Redesigning an antibody Fv against an AIM24 family protein

The target, an AIM24 family protein from Actinomycetes: MRFLVRADRDMTVVFEPTAEEVSLKPGETLTVEWFAEKTDGMVSLEEGDLVVSAPSGGYSRVWGSDGAEIYVGPDSGDDAR

The starting Fv, numbered sequentially along each chain: VH: QVQLKESGPGLVAPSQSLSITCTVSGFSLTDYAVNWVRQPPGKGLEWLGMILTLGSTFYNSALKSRLSISKDNSKSQVFLKMNSLHTDDTARYYCARESSEGMDYWGQGTTLTVSS VL: DIQMTQSPASLSASVGETVTITCRASGNISDNLAWYQQKQGKSPQLLVYYSSKLADGVPSRFSGSGSGTQYSLKINSLQPEDFGSYYCQHAFTARRTFGGGTKLEIK

All structures and effects on binding described here are computed predictions, not measurements.

Round 1. VL S30G removes a CDR-L1 serine that hydrogen-bonds to target Asp40 and Ser56. Grafting it onto the starting template loosens the predicted grip. Glycine only grazes that surface, and although VL Asn28 picks up a hydrogen bond to Asp40, this apparently cannot replace the serine's bonds and packing.

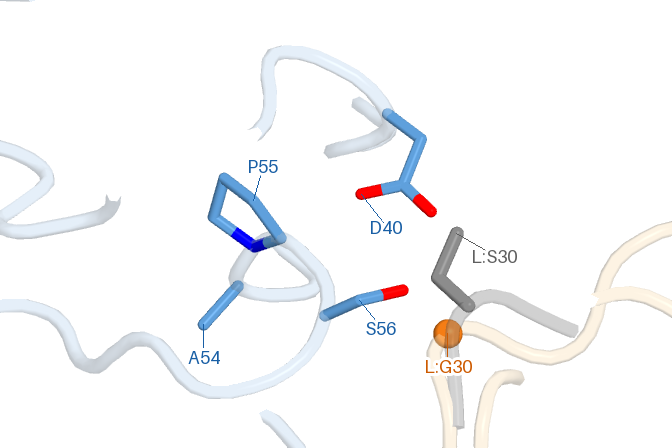
VL S30G near target Asp40 and Ser56, with the old side chain in gray, the new in orange and target residues in blue. These views use one predicted model apiece and draw its polar contacts as dashes; the text counts only contacts that most of the models share.

Round 2. VL S30Q lengthens the same serine, while VL A91L enlarges a CDR-L3 alanine that just brushes target Glu16 and Pro17. Together they give a severely compromised predicted affinity. No reliable pose emerges, so crowding at either site is only a guess.

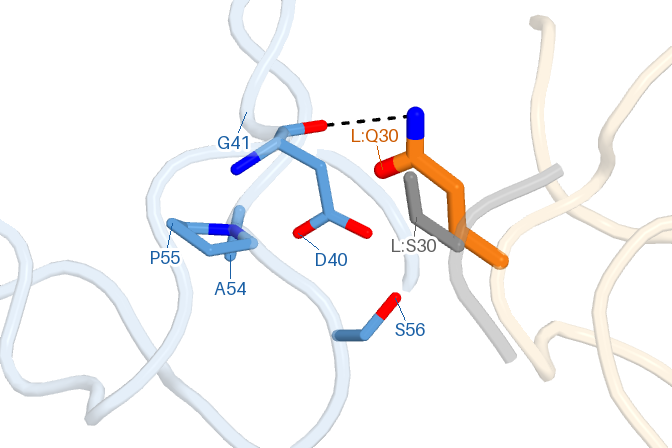
VL S30Q near target Asp40, Gly41 and Ser56.

Round 3. VH L52I and F58Y alter CDR-H2, where Leu52 rests on target Val14 and Glu21, and Phe58 on Val14, Glu46, Glu47, Asp49 and Val51. Under this variant, the modelled interaction is strongly disfavoured. Both substitutions look conservative, but the complex cannot be placed with confidence, leaving the cause open.

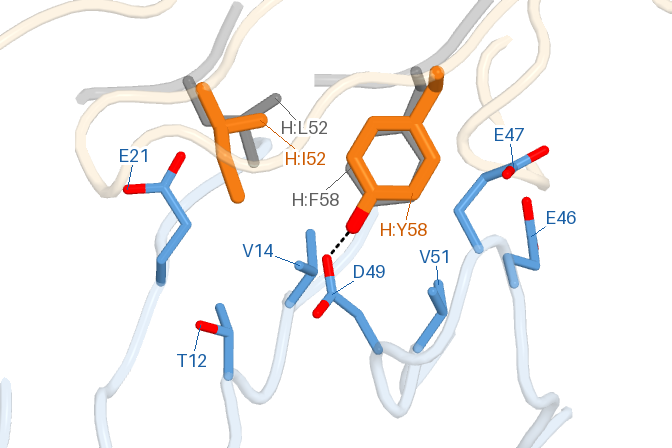
VH L52I and F58Y near target Val14, Glu21 and Asp49.

Round 4. VH L52R puts a charge where leucine meets target Val14 and Glu21, and VH L54A trims a leucine that packs against Glu21 and hydrogen-bonds to it through the backbone. Binding drops sharply, per the model. Arg52 forms a salt bridge with target Glu16, and Ala54 keeps the Glu21 contacts. Burying a charge beside Val14, or shrinking the second leucine, may cost more than the bridge returns.

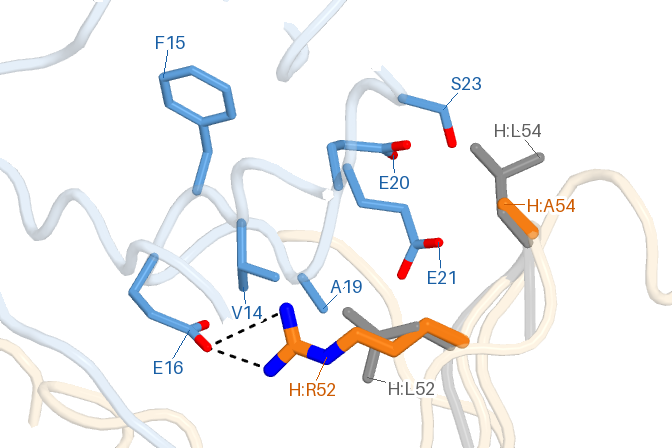
VH L52R and L54A near target Val14, Glu16 and Glu21.

Round 5. VL R96K swaps the CDR-L3 arginine that forms a salt bridge with target Glu16. The variant's predicted affinity is far lower than the template's. It has no dependable pose despite keeping the charge, which suggests that arginine's reach and flat, hydrogen-bonding guanidinium group matter here.

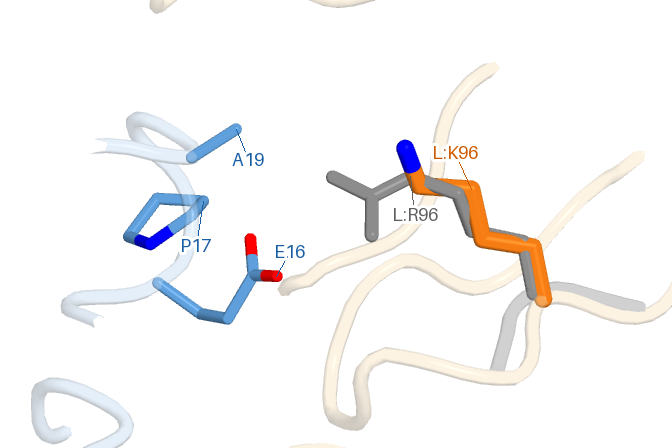
VL R96K laid onto the earlier design's pose, near target Glu16 and Pro17.

Round 6. VH S99G removes a CDR-H3 side chain that scarcely reaches target Pro17. Applied to the template, it favours predicted binding and is carried forward. Gly99 makes no lasting target contact and VH Ser100 leaves target Thr18, so contacts don't explain the gain. Glycine may let the loop settle more comfortably.

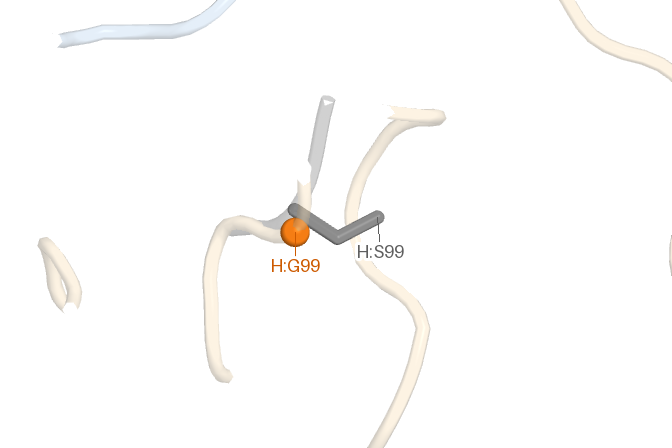
VH S99G, with no target residue close enough to be drawn.

Round 7. VL S30A takes away the hydroxyl facing target Asp40, and VL T93N replaces a CDR-L3 threonine that only skims target Glu16, Met42 and Glu46. Grafting both onto the template improves its predicted grip, making this the new template. Ala30 still packs on Ser56, while VL Asn28 takes over bonding to Asp40. Asn93's amide hydrogen-bonds to target Ser44 and Glu46, plausibly offsetting backbone bonds lost at VL Phe92 and Ala94, though the two substitutions' effects cannot be separated.

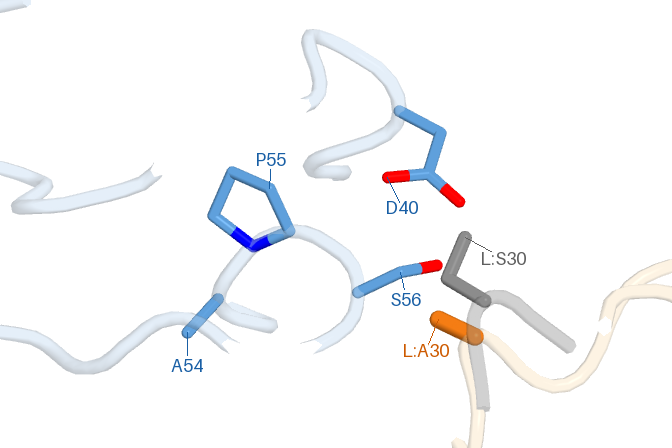
VL S30A near target Asp40 and Ser56.

Round 8. VH L54F replaces a leucine now lying along target Glu21, Val22 and Ser23, and VL A30Y replaces the alanine against target Ser56. The computed affinity is badly compromised. Tyr30 reaches target Asp40, Gly41 and Met42, but the pose shifts: Phe54 misses Val22, and VH Gly55 and Ser56 lose hydrogen bonds to target Glu21 and Asp49, respectively. One or both rings may be levering the Fv out of position.

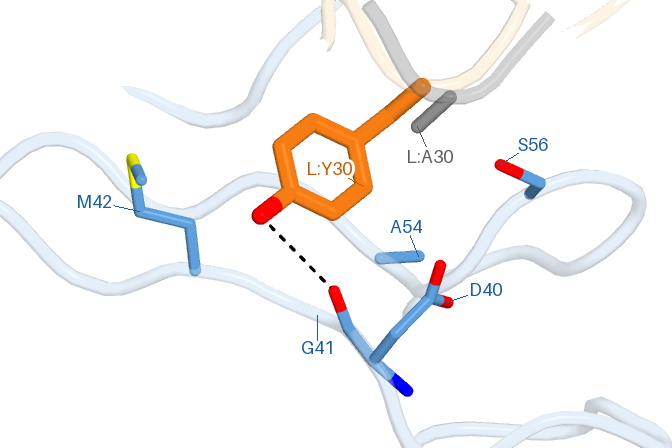
VL A30Y near target Asp40, Gly41 and Met42.

Round 9. VL N32Y changes a CDR-L1 asparagine resting on target Pro17, and VL A94E changes a CDR-L3 alanine in faint contact with target Glu16 and Val51. Under this variant, the predicted interaction is heavily disfavoured. Tyr32 gains hydrogen bonds to the target backbone at Glu16 and Ala54, but Glu94 sits close to target Glu16 and Glu46. Repulsion between like charges is the likeliest explanation.

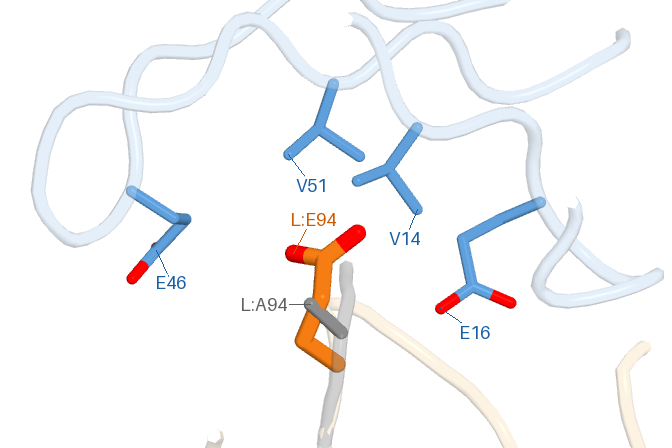
VL A94E near target Val14, Glu16, Glu46 and Val51.

Round 10. VH S56R replaces a CDR-H2 serine that hydrogen-bonds to target Glu21 and Asp49, and VL A30Y again replaces the alanine touching target Ser56. Modelled binding falls steeply, with no trustworthy pose. Arginine complements those acids in charge but may not fit a serine's space. The tyrosine, shared with round 8, is equally suspect.

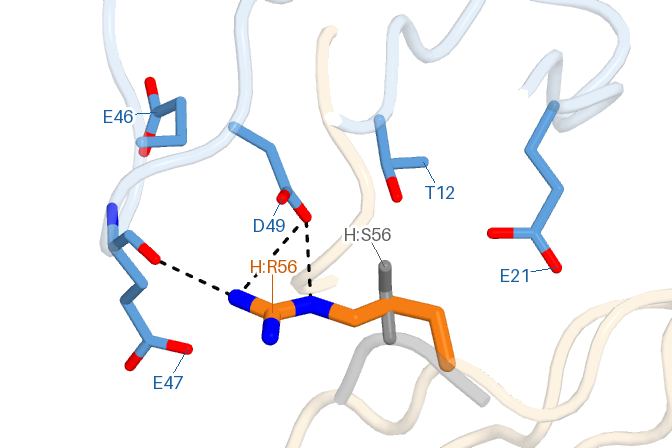
VH S56R near target Glu21 and Asp49.

Round 11. VL A30S restores serine beside target Ser56, and VL A91L enlarges the alanine at the fringe of target Glu16 and Pro17. Predicted affinity is lower than the template's. Ser30 does not recover its Asp40 bonds, and Leu91 remains marginal, although VL Arg96 gains a hydrogen bond to the Pro17 backbone. The contacts offer no clear reason for the decline.

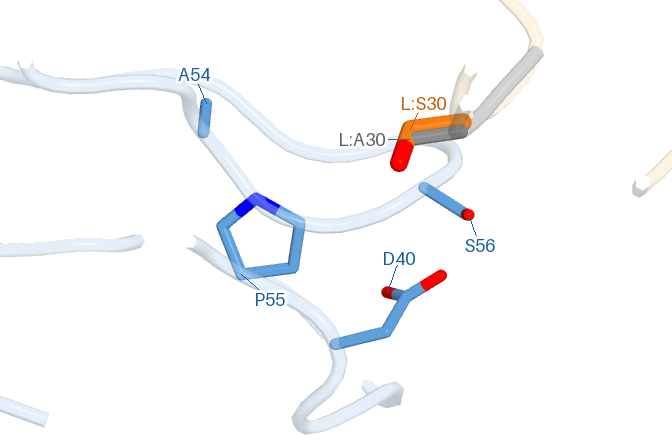
VL A30S near target Asp40 and Ser56.

Round 12. VH L54Q makes the leucine along target Glu21, Val22 and Ser23 polar, while VH G99S reverts a glycine with no steady target contact. Applied to the template, the pair disfavours predicted binding. Gln54 adds hydrogen bonds to Ser23 and the Glu21 backbone but gives up packing on Val22 and Ser23, and Ser99 stays clear of the target. Since glycine helped in round 6, the reversion alone could account for the loss.

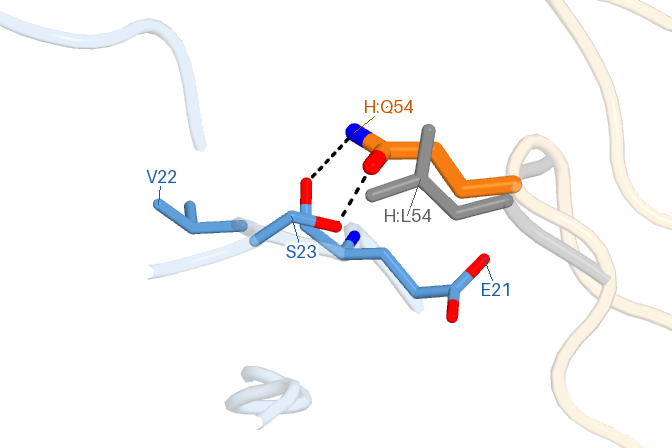
VH L54Q near target Glu21, Val22 and Ser23.

Round 13. VL A30V adds a branch to the alanine against target Ser56. Grafting it onto the template weakens the predicted grip. Val30 now also touches target Asp40 and Pro55, yet distant CDR-H2 loses packing on target Val22 and hydrogen bonds to Glu21 and Asp49, while gaining a bond to Thr12. Even modest bulk here seems to unsettle the far side of the interface.

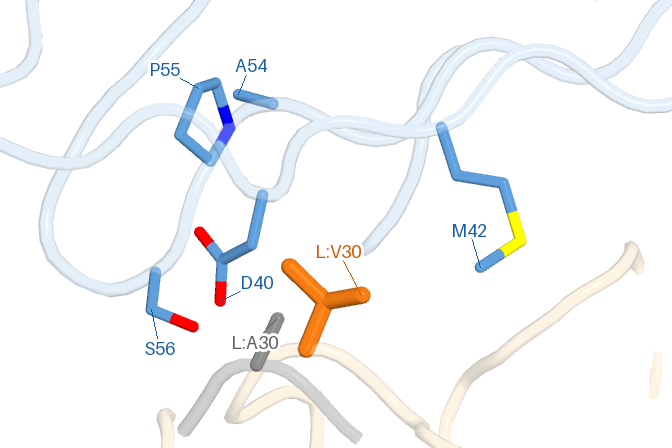
VL A30V near target Asp40, Pro55 and Ser56.

Round 14. VH F58I removes the ring lying on target Val14, Glu46, Glu47 and Asp49, and VL N93Y replaces the amide bonded to target Ser44 and Glu46. The expected affinity is greatly compromised. Ile58 holds no steady contact, and Tyr93 trades those hydrogen bonds for packing on target Met42. Both sites appear to lose a well-matched side chain.

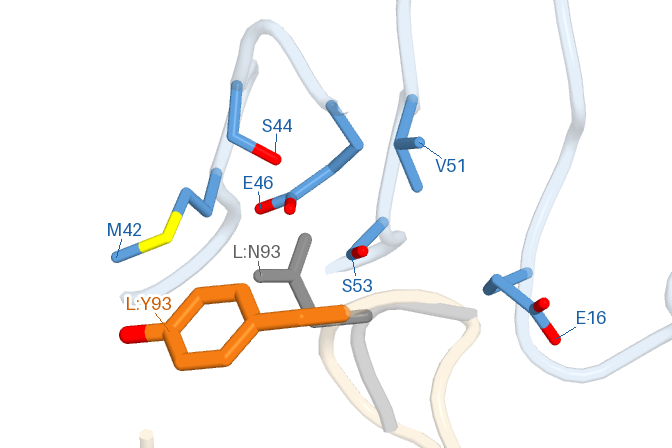
VL N93Y near target Met42, Ser44 and Glu46.

Round 15. VH F58Y adds a hydroxyl to the ring beside target Val14 and Asp49, and VL A94V enlarges the alanine that grazes target Glu16 and Val51. Under this variant, the predicted interaction is favoured, and both substitutions are kept. Tyr58 stays on Val14 and takes over the Asp49 hydrogen bond from VH Ser56. Val94 packs on target Val14, Glu46 and Val51, probably filling a partly hydrophobic gap, and both it and VL Asn93 make backbone hydrogen bonds to Glu16. Neither substitution can claim the gain alone, but tyrosine's fit here suggests that L52I or the earlier template was the trouble in round 3.

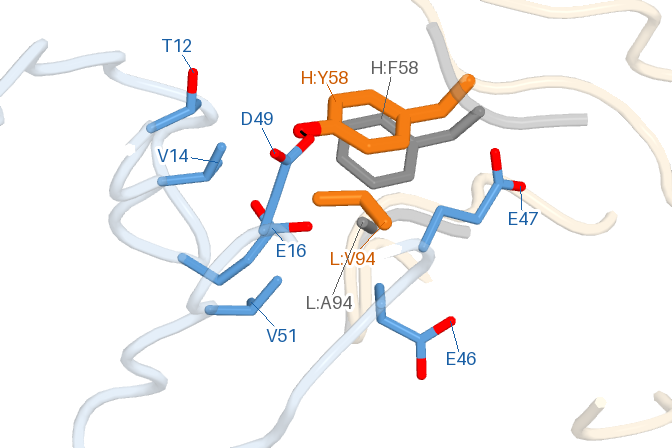
VH F58Y and VL A94V near target Val14, Glu16, Asp49 and Val51.

The best design overall combines VH F58Y and S99G with VL S30A, T93N and A94V. Its modelled interface is confident, and it is predicted to bind far better than the starting Fv.

Final sequence: VH: QVQLKESGPGLVAPSQSLSITCTVSGFSLTDYAVNWVRQPPGKGLEWLGMILTLGSTYYNSALKSRLSISKDNSKSQVFLKMNSLHTDDTARYYCAREGSEGMDYWGQGTTLTVSS VL: DIQMTQSPASLSASVGETVTITCRASGNIADNLAWYQQKQGKSPQLLVYYSSKLADGVPSRFSGSGSGTQYSLKINSLQPEDFGSYYCQHAFNVRRTFGGGTKLEIK

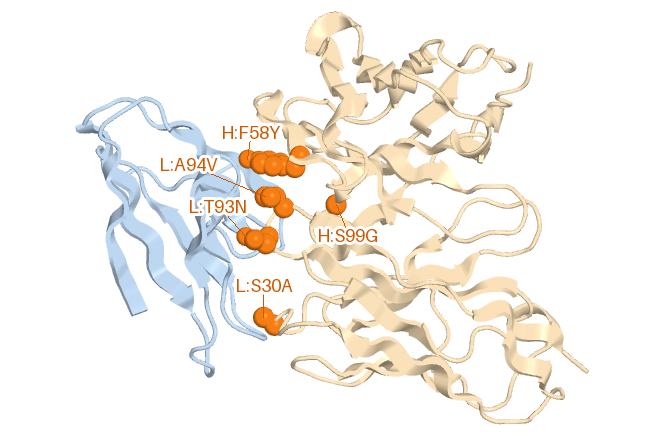
The final complex, with the target in pale blue, the binder in pale orange and side chains that differ from the start as orange spheres.

For this largely acidic target surface, the predictions favour well-placed hydrogen-bond donors and snug hydrophobic packing. In VL, that means Arg96 against target Glu16, Arg95 against Glu46 and Glu47, an amide at 93 for Ser44 and Glu46, and a compact hydrophobe at 94 over Val14 and Val51. Position 30 does best small, with Asn28 attending to target Asp40. In VH, they favour Leu52, Leu54 and Ser56 around target Glu21, an aromatic at 58 that covers Val14 and can bond to Asp49, and glycine at 99. Several of these preferences rest on paired substitutions and remain tentative.

The predictions argue against lysine at VL 96, bulk or glycine at VL 30 and, less certainly, an acid at VL 94 or extra arginines in CDR-H2. New contacts alone are a poor guide, since they can come at the expense of contacts across the interface.